The target is a rhodanese domain-containing protein from Actinomycetota.

Target sequence: MKKVTTLTVVAISAIAMLTGCSSTNEAIKKVDPVKFSEVIAQPGVIILDVRTPEEFNAGHITNAININLEGSDFSSEVSKLDKNATVAVYCRSGNRSGVATDQMAEIGFTDMYDMQGGIVDWEAAGGPVVK

Starting nanobody, numbered sequentially along the chain: QVQLVESGGGSVQAGGSLRLSCAASGSTSGILAMGWYRQAPGKQRELVAAIYVLGGPKYADFVKGRFTISRDNAKNTVYLQMNSLKPEDTAVYYCKAIRSRNRDNPDDYLYWGQGTQVTVSS

The predicted pose of the binder on its target:
Amino acid sequence: MKKVTTLTVVAISAIAMLTGCSSTNEAIKKVDPVKFSEVIAQPGVIILDVRTPEEFNAGHITNAININLEGSDFSSEVSKLDKNATVAVYCRSGNRSGVATDQMAEIGFTDMYDMQGGIVDWEAAGGPVVK
Amino acid sequence: QVQLVESGGGSVQAGGSLRLSCAASGSTSGILAMGWYRQAPGKQRELVAAIYVLGGPKYADFVKGRFTISRDNAKNTVYLQMNSLKPEDTAVYYCKAIRSRNRDNPDDYLYWGQGTQVTVSS
């Protein structure tokens, strides 16, 4: 007759540690331009340029769609995309795409690639752009 | 950080050949491009040839098919095969590498070798 109380405390501690860390890391993969090129070559991948329309029209990755992170409608526009699709996200240098993918993960996107160095590194790598 | 070690420079008669090598070491996984530049006395440093990870080779117009750049991805080494050398090709040849920008160290993306002398005599 004792001692049910000791086991209860240990279980609560373990559960609290596991719930906070996994989901955002699993949804977003930070990648270089080589891996990004491999990802966007797969069928069904959405290529998302989160720069301004002016930046997009000056040159962008082939087949990219443009949804401006700094636009007031960013959340509603990305919510129209298939949240189960793989989304390859880029901006100019990687800062905006980091913010964009964090917001998209909170919306429910589960499989995203964030290109480090953005289109600047893409072009330095010899990656093609179109207007 | 990336270190670049050049080799294969030297002296040759006009019409001869040399092969330059540039081995990259250190943090090479982020390299986006490697290539060769040259600087003759009294001139600006100029592109000779480059290879990009997402593209084929590019050559300066003055190369005119005489030089061929190639890359061994397993060794992170680029080569410049220089044929039909002319006295005008006399210069210090520099290897250049470009890697992905690092947020924590944003200036850590361009690397140069120390250069190797190529001398083409008449």

All structures and outcomes here are model predictions, and none has been measured in an experiment.

Weaker or stronger: the binder with p.Leu32Asp/p.Arg101Asn?

Result: Much weaker, by prediction, so the starting design remains the incumbent, the best so far. Its CDR1 Leu32 rests against the target's Pro33, Asp121, Ala124 and Ala125, while CDR3 Arg101 forms a salt bridge with Asp121. The variant has no reliable pose, perhaps because it removes that charge pair and brings an acid close to Asp121.

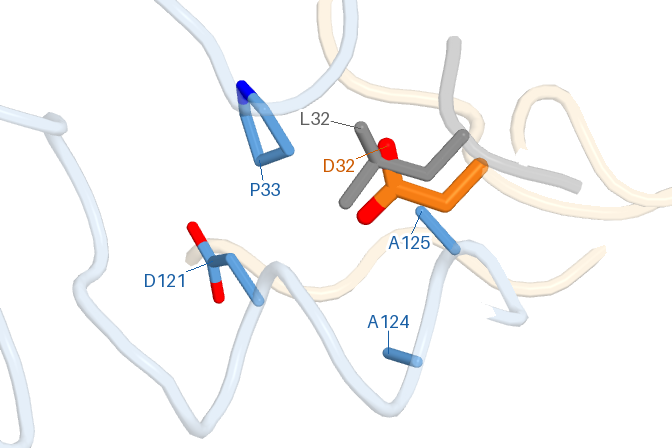
p.Leu32Asp beside target Pro33, Asp121, Ala124 and Ala125, with the old side chain gray, the new one orange and target residues blue. Here and below, any dashes link polar atoms that lie close in one sampled model; the text follows the consensus of the predictions, so the two can differ.

Is binding to the target diminished in the p.Leu32Gly/p.Ile98Asp variant?

Result: Yes, it is predicted to be greatly diminished. No convincing complex emerges. Glycine gives up all of Leu32's side-chain packing, and aspartate puts a charge where CDR3 Ile98 grazed the target's Ala124. Either could be costly.

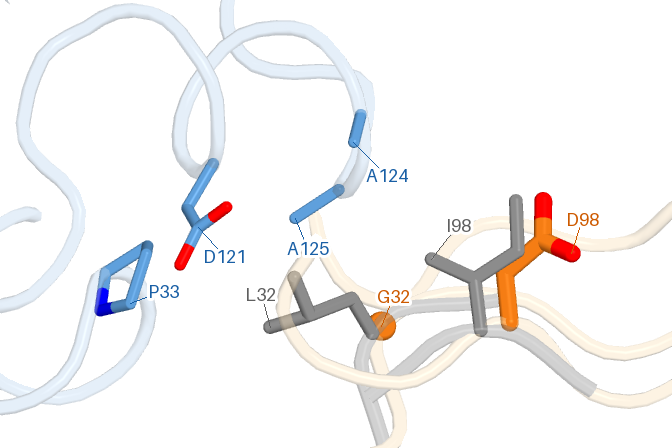
p.Leu32Gly/p.Ile98Asp with target Pro33, Asp121, Ala124 and Ala125.

Suppose someone swapped in p.Leu54Val/p.Arg101Trp. Would that be an upgrade for binding?

Result: No, a predicted downgrade. CDR2 Leu54 nestles among the target's Pro33, Ser37, Trp122 and Ala125 through Gly127, with a backbone hydrogen bond to Ala125. Valine keeps all this and adds Val34. Trp101 retains a backbone hydrogen bond to Asp121 but loses the salt bridge, which may outweigh new hydrogen bonds from binder Gly55 and Ser100.

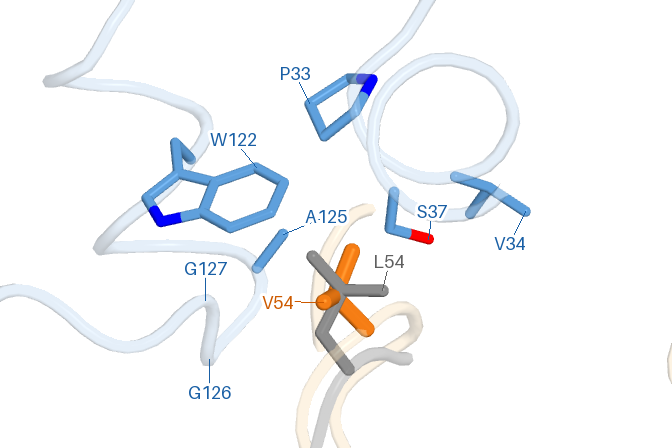
p.Leu54Val among target Pro33, Val34, Ser37, Trp122 and Ala125 through Gly127.

Is the p.Tyr52Leu/p.Leu54Asn variant better, worse, or the same as the incumbent for binding the target?

Result: Far worse in the model, which cannot place it with confidence. CDR2 loses the Tyr52 ring that lay on the target's Ala125 and Gly126, and a polar amide probably suits Leu54's largely nonpolar surroundings poorly.

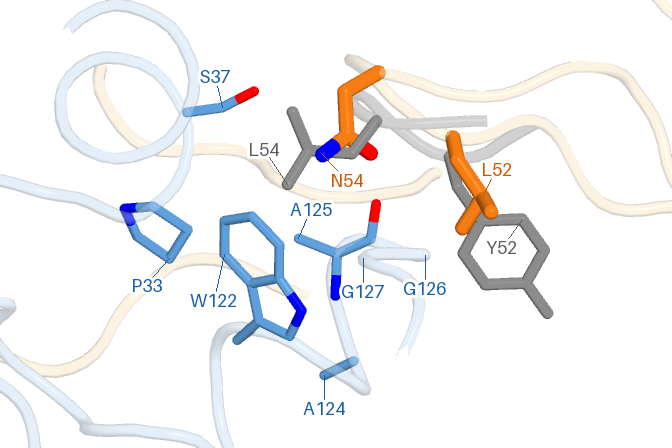
p.Tyr52Leu/p.Leu54Asn laid onto the earlier design's pose, near target Pro33, Trp122, Ala125 and Gly126.

Does the p.Leu54Ile/p.Ser100Ala variant bind the target more tightly than the incumbent?

Result: No; predicted binding is essentially unchanged, and the incumbent stays. Ile54 trades the target's Ser37 for Val34 and keeps the other contacts, as suits a similarly sized hydrophobic residue. CDR3 position 100 only brushes the target before and after, while binder Arg101 picks up contact with Val120.

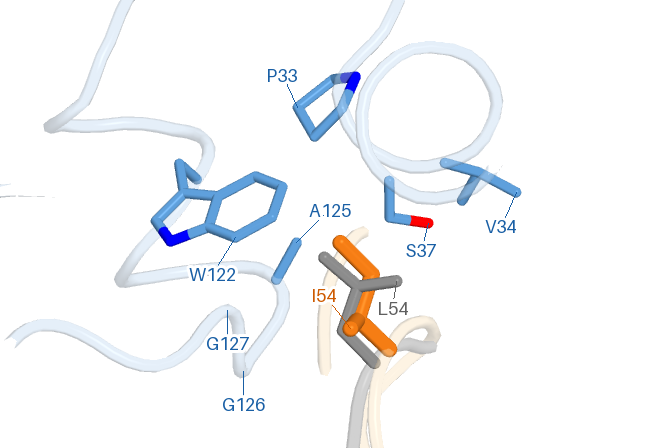
p.Leu54Ile among target Pro33, Val34, Ser37, Trp122 and Ala125 through Gly127.

Weaker or stronger: the binder with p.Leu32Ser/p.Arg103Lys?

Result: Much weaker, as modelled, with no dependable pose. Small, polar serine is unlikely to cover the alanines that Leu32 did. Lysine preserves the charge of CDR3 Arg103 but may not reproduce its hydrogen bond to the backbone of target Gly94.

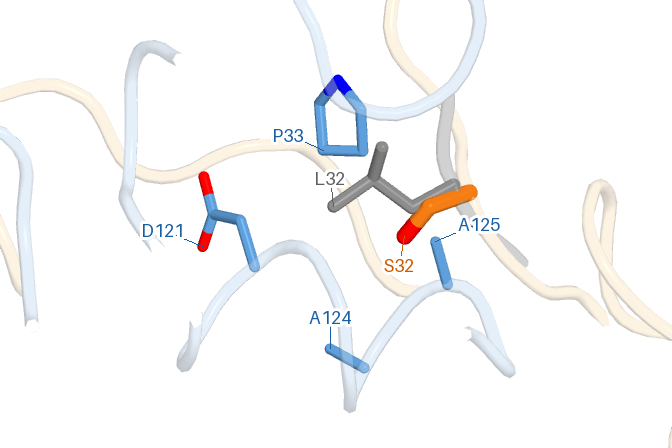
p.Leu32Ser beside target Pro33, Asp121, Ala124 and Ala125.

Is binding diminished in the p.Leu32Pro/p.Arg101Trp variant?

Result: Yes, sharply, according to the prediction. The salt bridge to target Asp121 goes, and the pose becomes uncertain. Trp101 still allowed a defined complex alongside Val54, so suspicion falls on proline, which has less reach than leucine and could distort CDR1.

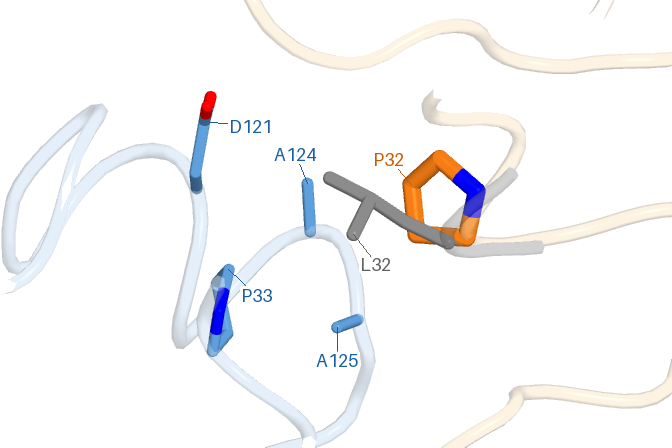
p.Leu32Pro beside target Pro33, Asp121, Ala124 and Ala125.

Suppose someone swapped in p.Tyr52Val/p.Leu54Met. Would that be an upgrade?

Result: No, the model sees a downgrade. Val52 still touches the target's Ala125 and Gly126, though it offers less surface than a ring. Met54 keeps the backbone hydrogen bond and gains Val34, but loses Ser37 and Gly127. The pair stays hydrophobic yet may fit less snugly.

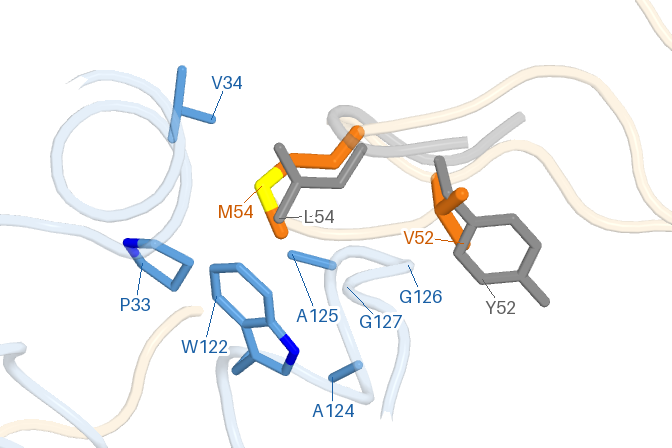
p.Tyr52Val/p.Leu54Met near target Pro33, Val34, Trp122, Ala125 and Gly126.

Is the p.Tyr52Gly/p.Leu54Gly variant better, worse, or the same as the incumbent?

Result: Far worse, computationally, with no settled pose. Both side chains that covered the target's Ala125 and Gly126 disappear. Two glycines may also loosen CDR2, making its backbone hydrogen bonds harder to maintain.

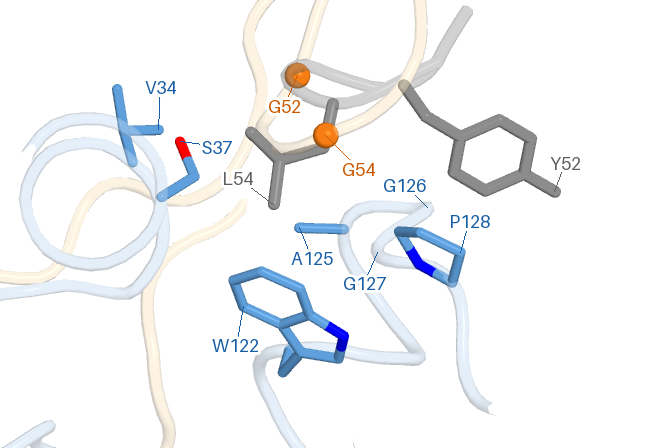
p.Tyr52Gly/p.Leu54Gly near target Val34, Ser37, Trp122 and Ala125 through Pro128.

Does the p.Leu32Met/p.Leu54Tyr variant bind more tightly than the incumbent?

Result: No; binding is expected to be much weaker, and the model finds no trustworthy placement. Methionine is greasy but more flexible than Leu32, and tyrosine may be too bulky for Leu54's place beside target Trp122. Hydrophobicity without the matching shape seems insufficient.

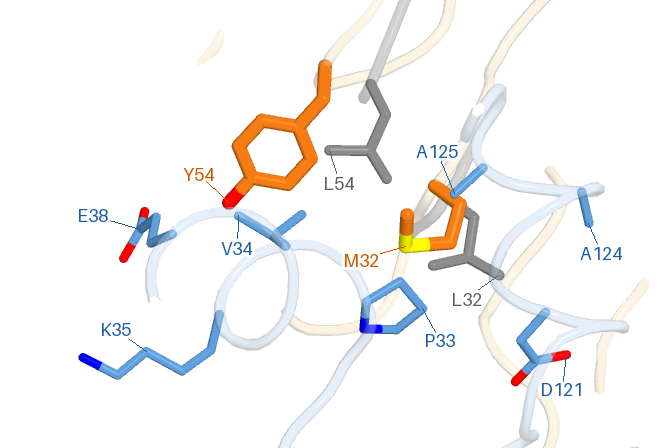
p.Leu32Met/p.Leu54Tyr laid onto the earlier design's pose, near target Pro33, Val34, Asp121 and Ala125.

Weaker or stronger: the binder with p.Leu32His/p.Arg103His?

Result: Predicted to be much weaker. His32 keeps the target's Pro33, Asp121 and Ala125 but loses Ala124. His103 drops the hydrogen bond to Gly94 and merely skims Ser93 and Asn95, while binder Leu54 slips away from Ser37. Together these losses suggest a poorer fit.

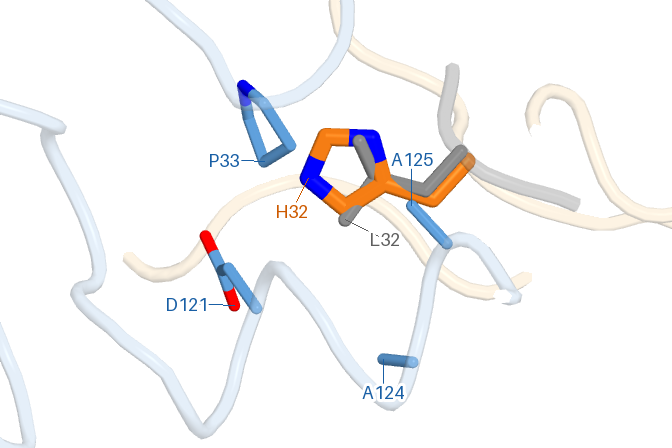
p.Leu32His beside target Pro33, Asp121, Ala124 and Ala125.

Is binding diminished in the p.Leu32Tyr/p.Gly55Trp variant?

Result: Yes, predicted binding falls steeply, and no clear pose remains. Large rings replace both Leu32 and CDR2 Gly55, which had only glancing contact with target Ala125. Crowding around that alanine is a plausible cause.

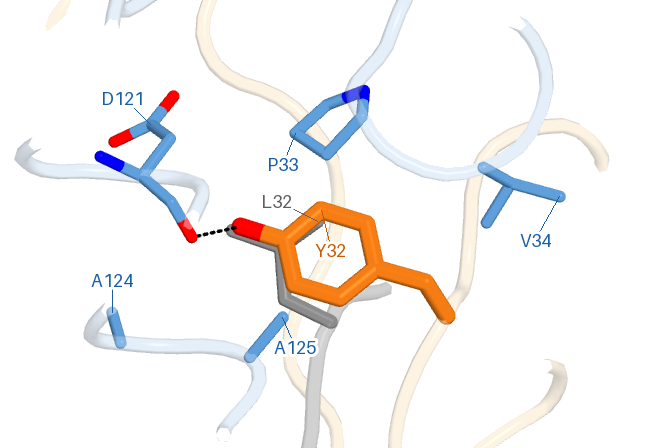
p.Leu32Tyr beside target Pro33, Val34, Asp121, Ala124 and Ala125.

Suppose someone swapped in p.Ser29Lys/p.Leu32Lys. Would that be an upgrade?

Result: No, a large predicted downgrade. CDR1 Ser29 lightly touches the target's Asp32, and Leu32 contacts Asp121, so lysines might seem attractive. Yet the variant finds no secure pose. Any attraction may be outweighed by placing a charge on Leu32's mostly nonpolar patch.

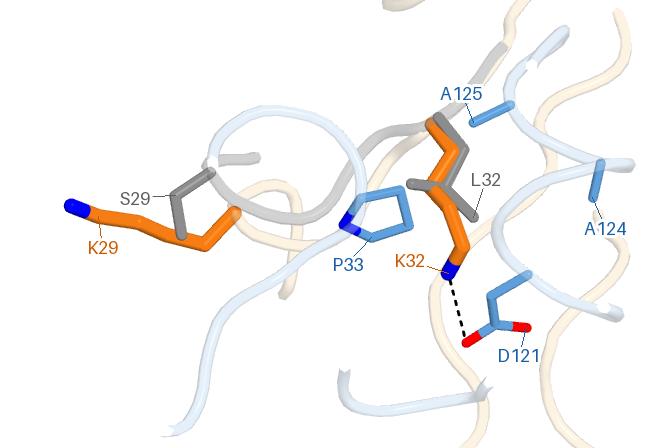
p.Ser29Lys/p.Leu32Lys with target Pro33, Asp121, Ala124 and Ala125.

Is the p.Leu54Trp/p.Arg101Leu variant better, worse, or the same as the incumbent?

Result: Far worse by prediction, without a credible complex. Tryptophan probably overfills the space Leu54 occupied, and leucine cannot pair with the charge on target Asp121. Their separate costs are unknown.

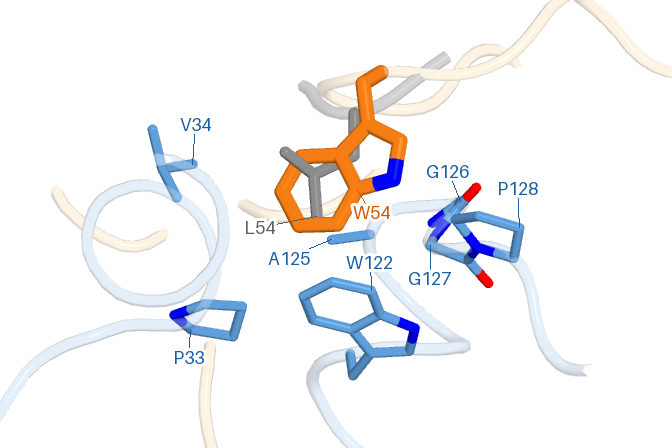
p.Leu54Trp near target Pro33, Val34, Trp122 and Ala125 through Pro128.

Does the p.Leu54Ile/p.Asn102Tyr variant bind more tightly than the incumbent?

Result: Yes, it is predicted to bind more tightly, and it becomes the incumbent. Ile54 keeps every Leu54 contact and adds the target's Val34. In CDR3, Asn102 had no lasting contact, whereas Tyr102 lies against the loop residues Gln116 and Gly117 and hydrogen-bonds to Gln116. Binder Ser100 also gains a hydrogen bond to Asp121. Since Ile54 paired with Ala100 changed little, the tyrosine is a plausible contributor, though it is never tried alone.

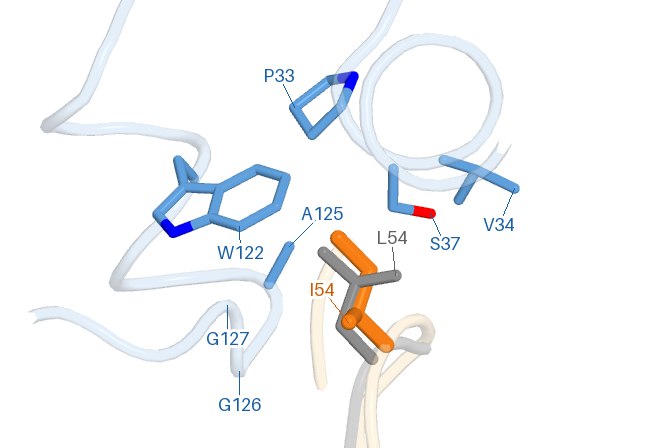
p.Leu54Ile among target Pro33, Val34, Ser37, Trp122 and Ala125 through Gly127.

Weaker or stronger: the new incumbent with p.Ala33Asn/p.Asp104Ala?

Result: Stronger, as modelled, and both replacements are carried forward. The binder's CDR1 Ala33 hardly reached target Ala124, but asparagine's amide hydrogen-bonds to that residue's backbone. CDR3 position 104 makes no consistent contact either way. The new bond may explain the gain, although removing the acid could also matter.

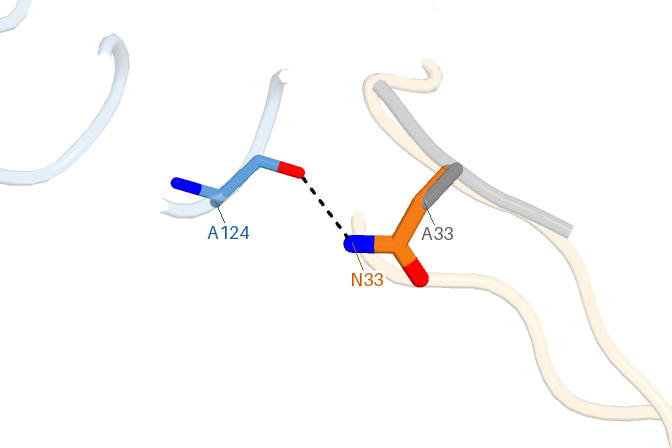
p.Ala33Asn beside target Ala124.

Is binding diminished when p.Leu32Val/p.Val53Leu is added to that incumbent?

Result: Yes, heavily diminished in the prediction, so neither replacement is kept. The shorter Val32 holds the target's Ala124 and Ala125 but loses Asp121. In CDR2, Leu53 retains Val34 and the backbone hydrogen bond to Ala125, but loses valine's packing against that alanine. Binder Tyr102 regains a hydrogen bond to Gln116 that had lapsed, without rescuing the variant. Even conservative changes seem to upset this patch.

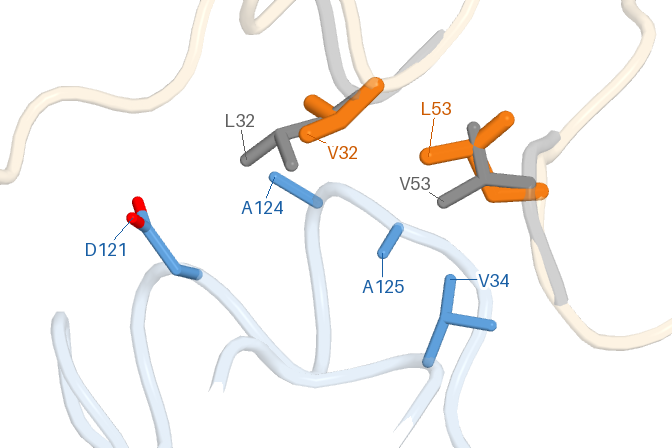
p.Leu32Val/p.Val53Leu with target Val34, Asp121, Ala124 and Ala125.

Suppose someone swapped in p.Gly55Leu/p.Arg103Gly. Would that be an upgrade?

Result: Yes, a predicted upgrade, and it takes over as the incumbent. By now neither Gly55 nor Arg103 has a persistent target contact. Leu55 adds packing on the target's Gly126, whose lack of a side chain allows a close approach, while Gly103 stays clear. The wider CDR2 footprint may help, but the two replacements cannot be credited separately.

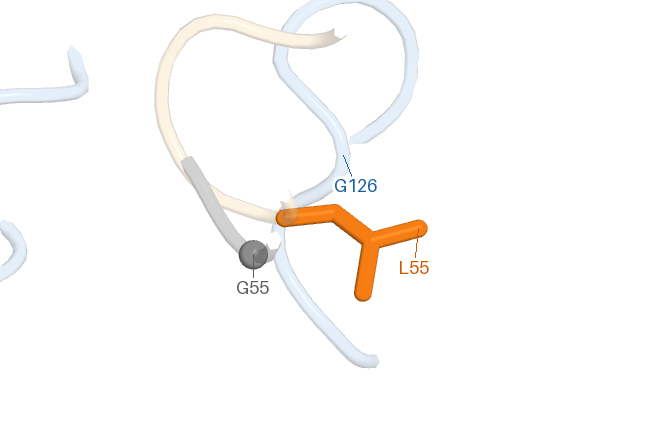
p.Gly55Leu beside target Gly126.

That variant is the best overall. It carries p.Ala33Asn/p.Leu54Ile/p.Gly55Leu/p.Asn102Tyr/p.Arg103Gly/p.Asp104Ala, has a confidently modelled interface, and is predicted to bind far better than the start.

Final sequence: QVQLVESGGGSVQAGGSLRLSCAASGSTSGILNMGWYRQAPGKQRELVAAIYVILGPKYADFVKGRFTISRDNAKNTVYLQMNSLKPEDTAVYYCKAIRSRYGANPDDYLYWGQGTQVTVSS

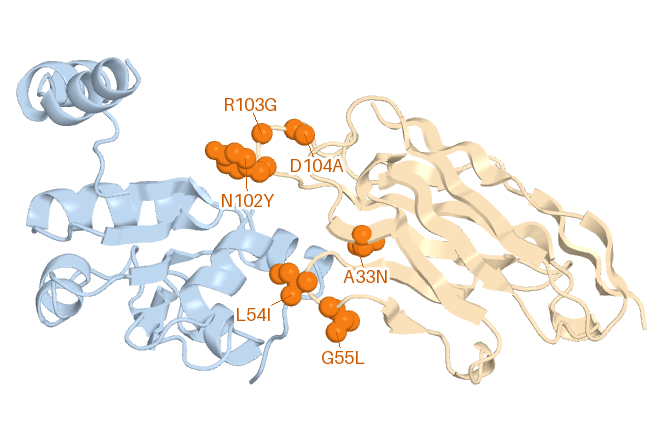
The final complex, with the target pale blue, the binder pale orange and side chains that differ from the start as orange spheres.

The predictions favor a binder that closely covers the target's helical Asp121 to Ala125, the following Gly126 and Gly127, and neighboring Pro33 and Val34. Binder Leu32, Tyr52, Val53 and leucine or isoleucine at 54 supply that cover, anchored by a backbone hydrogen bond from position 54 to Ala125. Every variant that replaces Leu32 fares far worse, though each carries a second change.

Around this core, the model favors binder Asn33 bonding to Ala124's backbone, Leu55 on Gly126, and Tyr102 against Gln116 and Gly117. Ser100 and Arg101 provide hydrogen bonds to Asp121. Arg101 looks worth keeping, although in the final complex it lacks its original salt bridge and sits near the like-charged target Arg92. Positions 103 and 104 appear to need no target contact. The predictions argue against charges at binder position 32, and against glycine, polar side chains or bulky rings at either 32 or 54.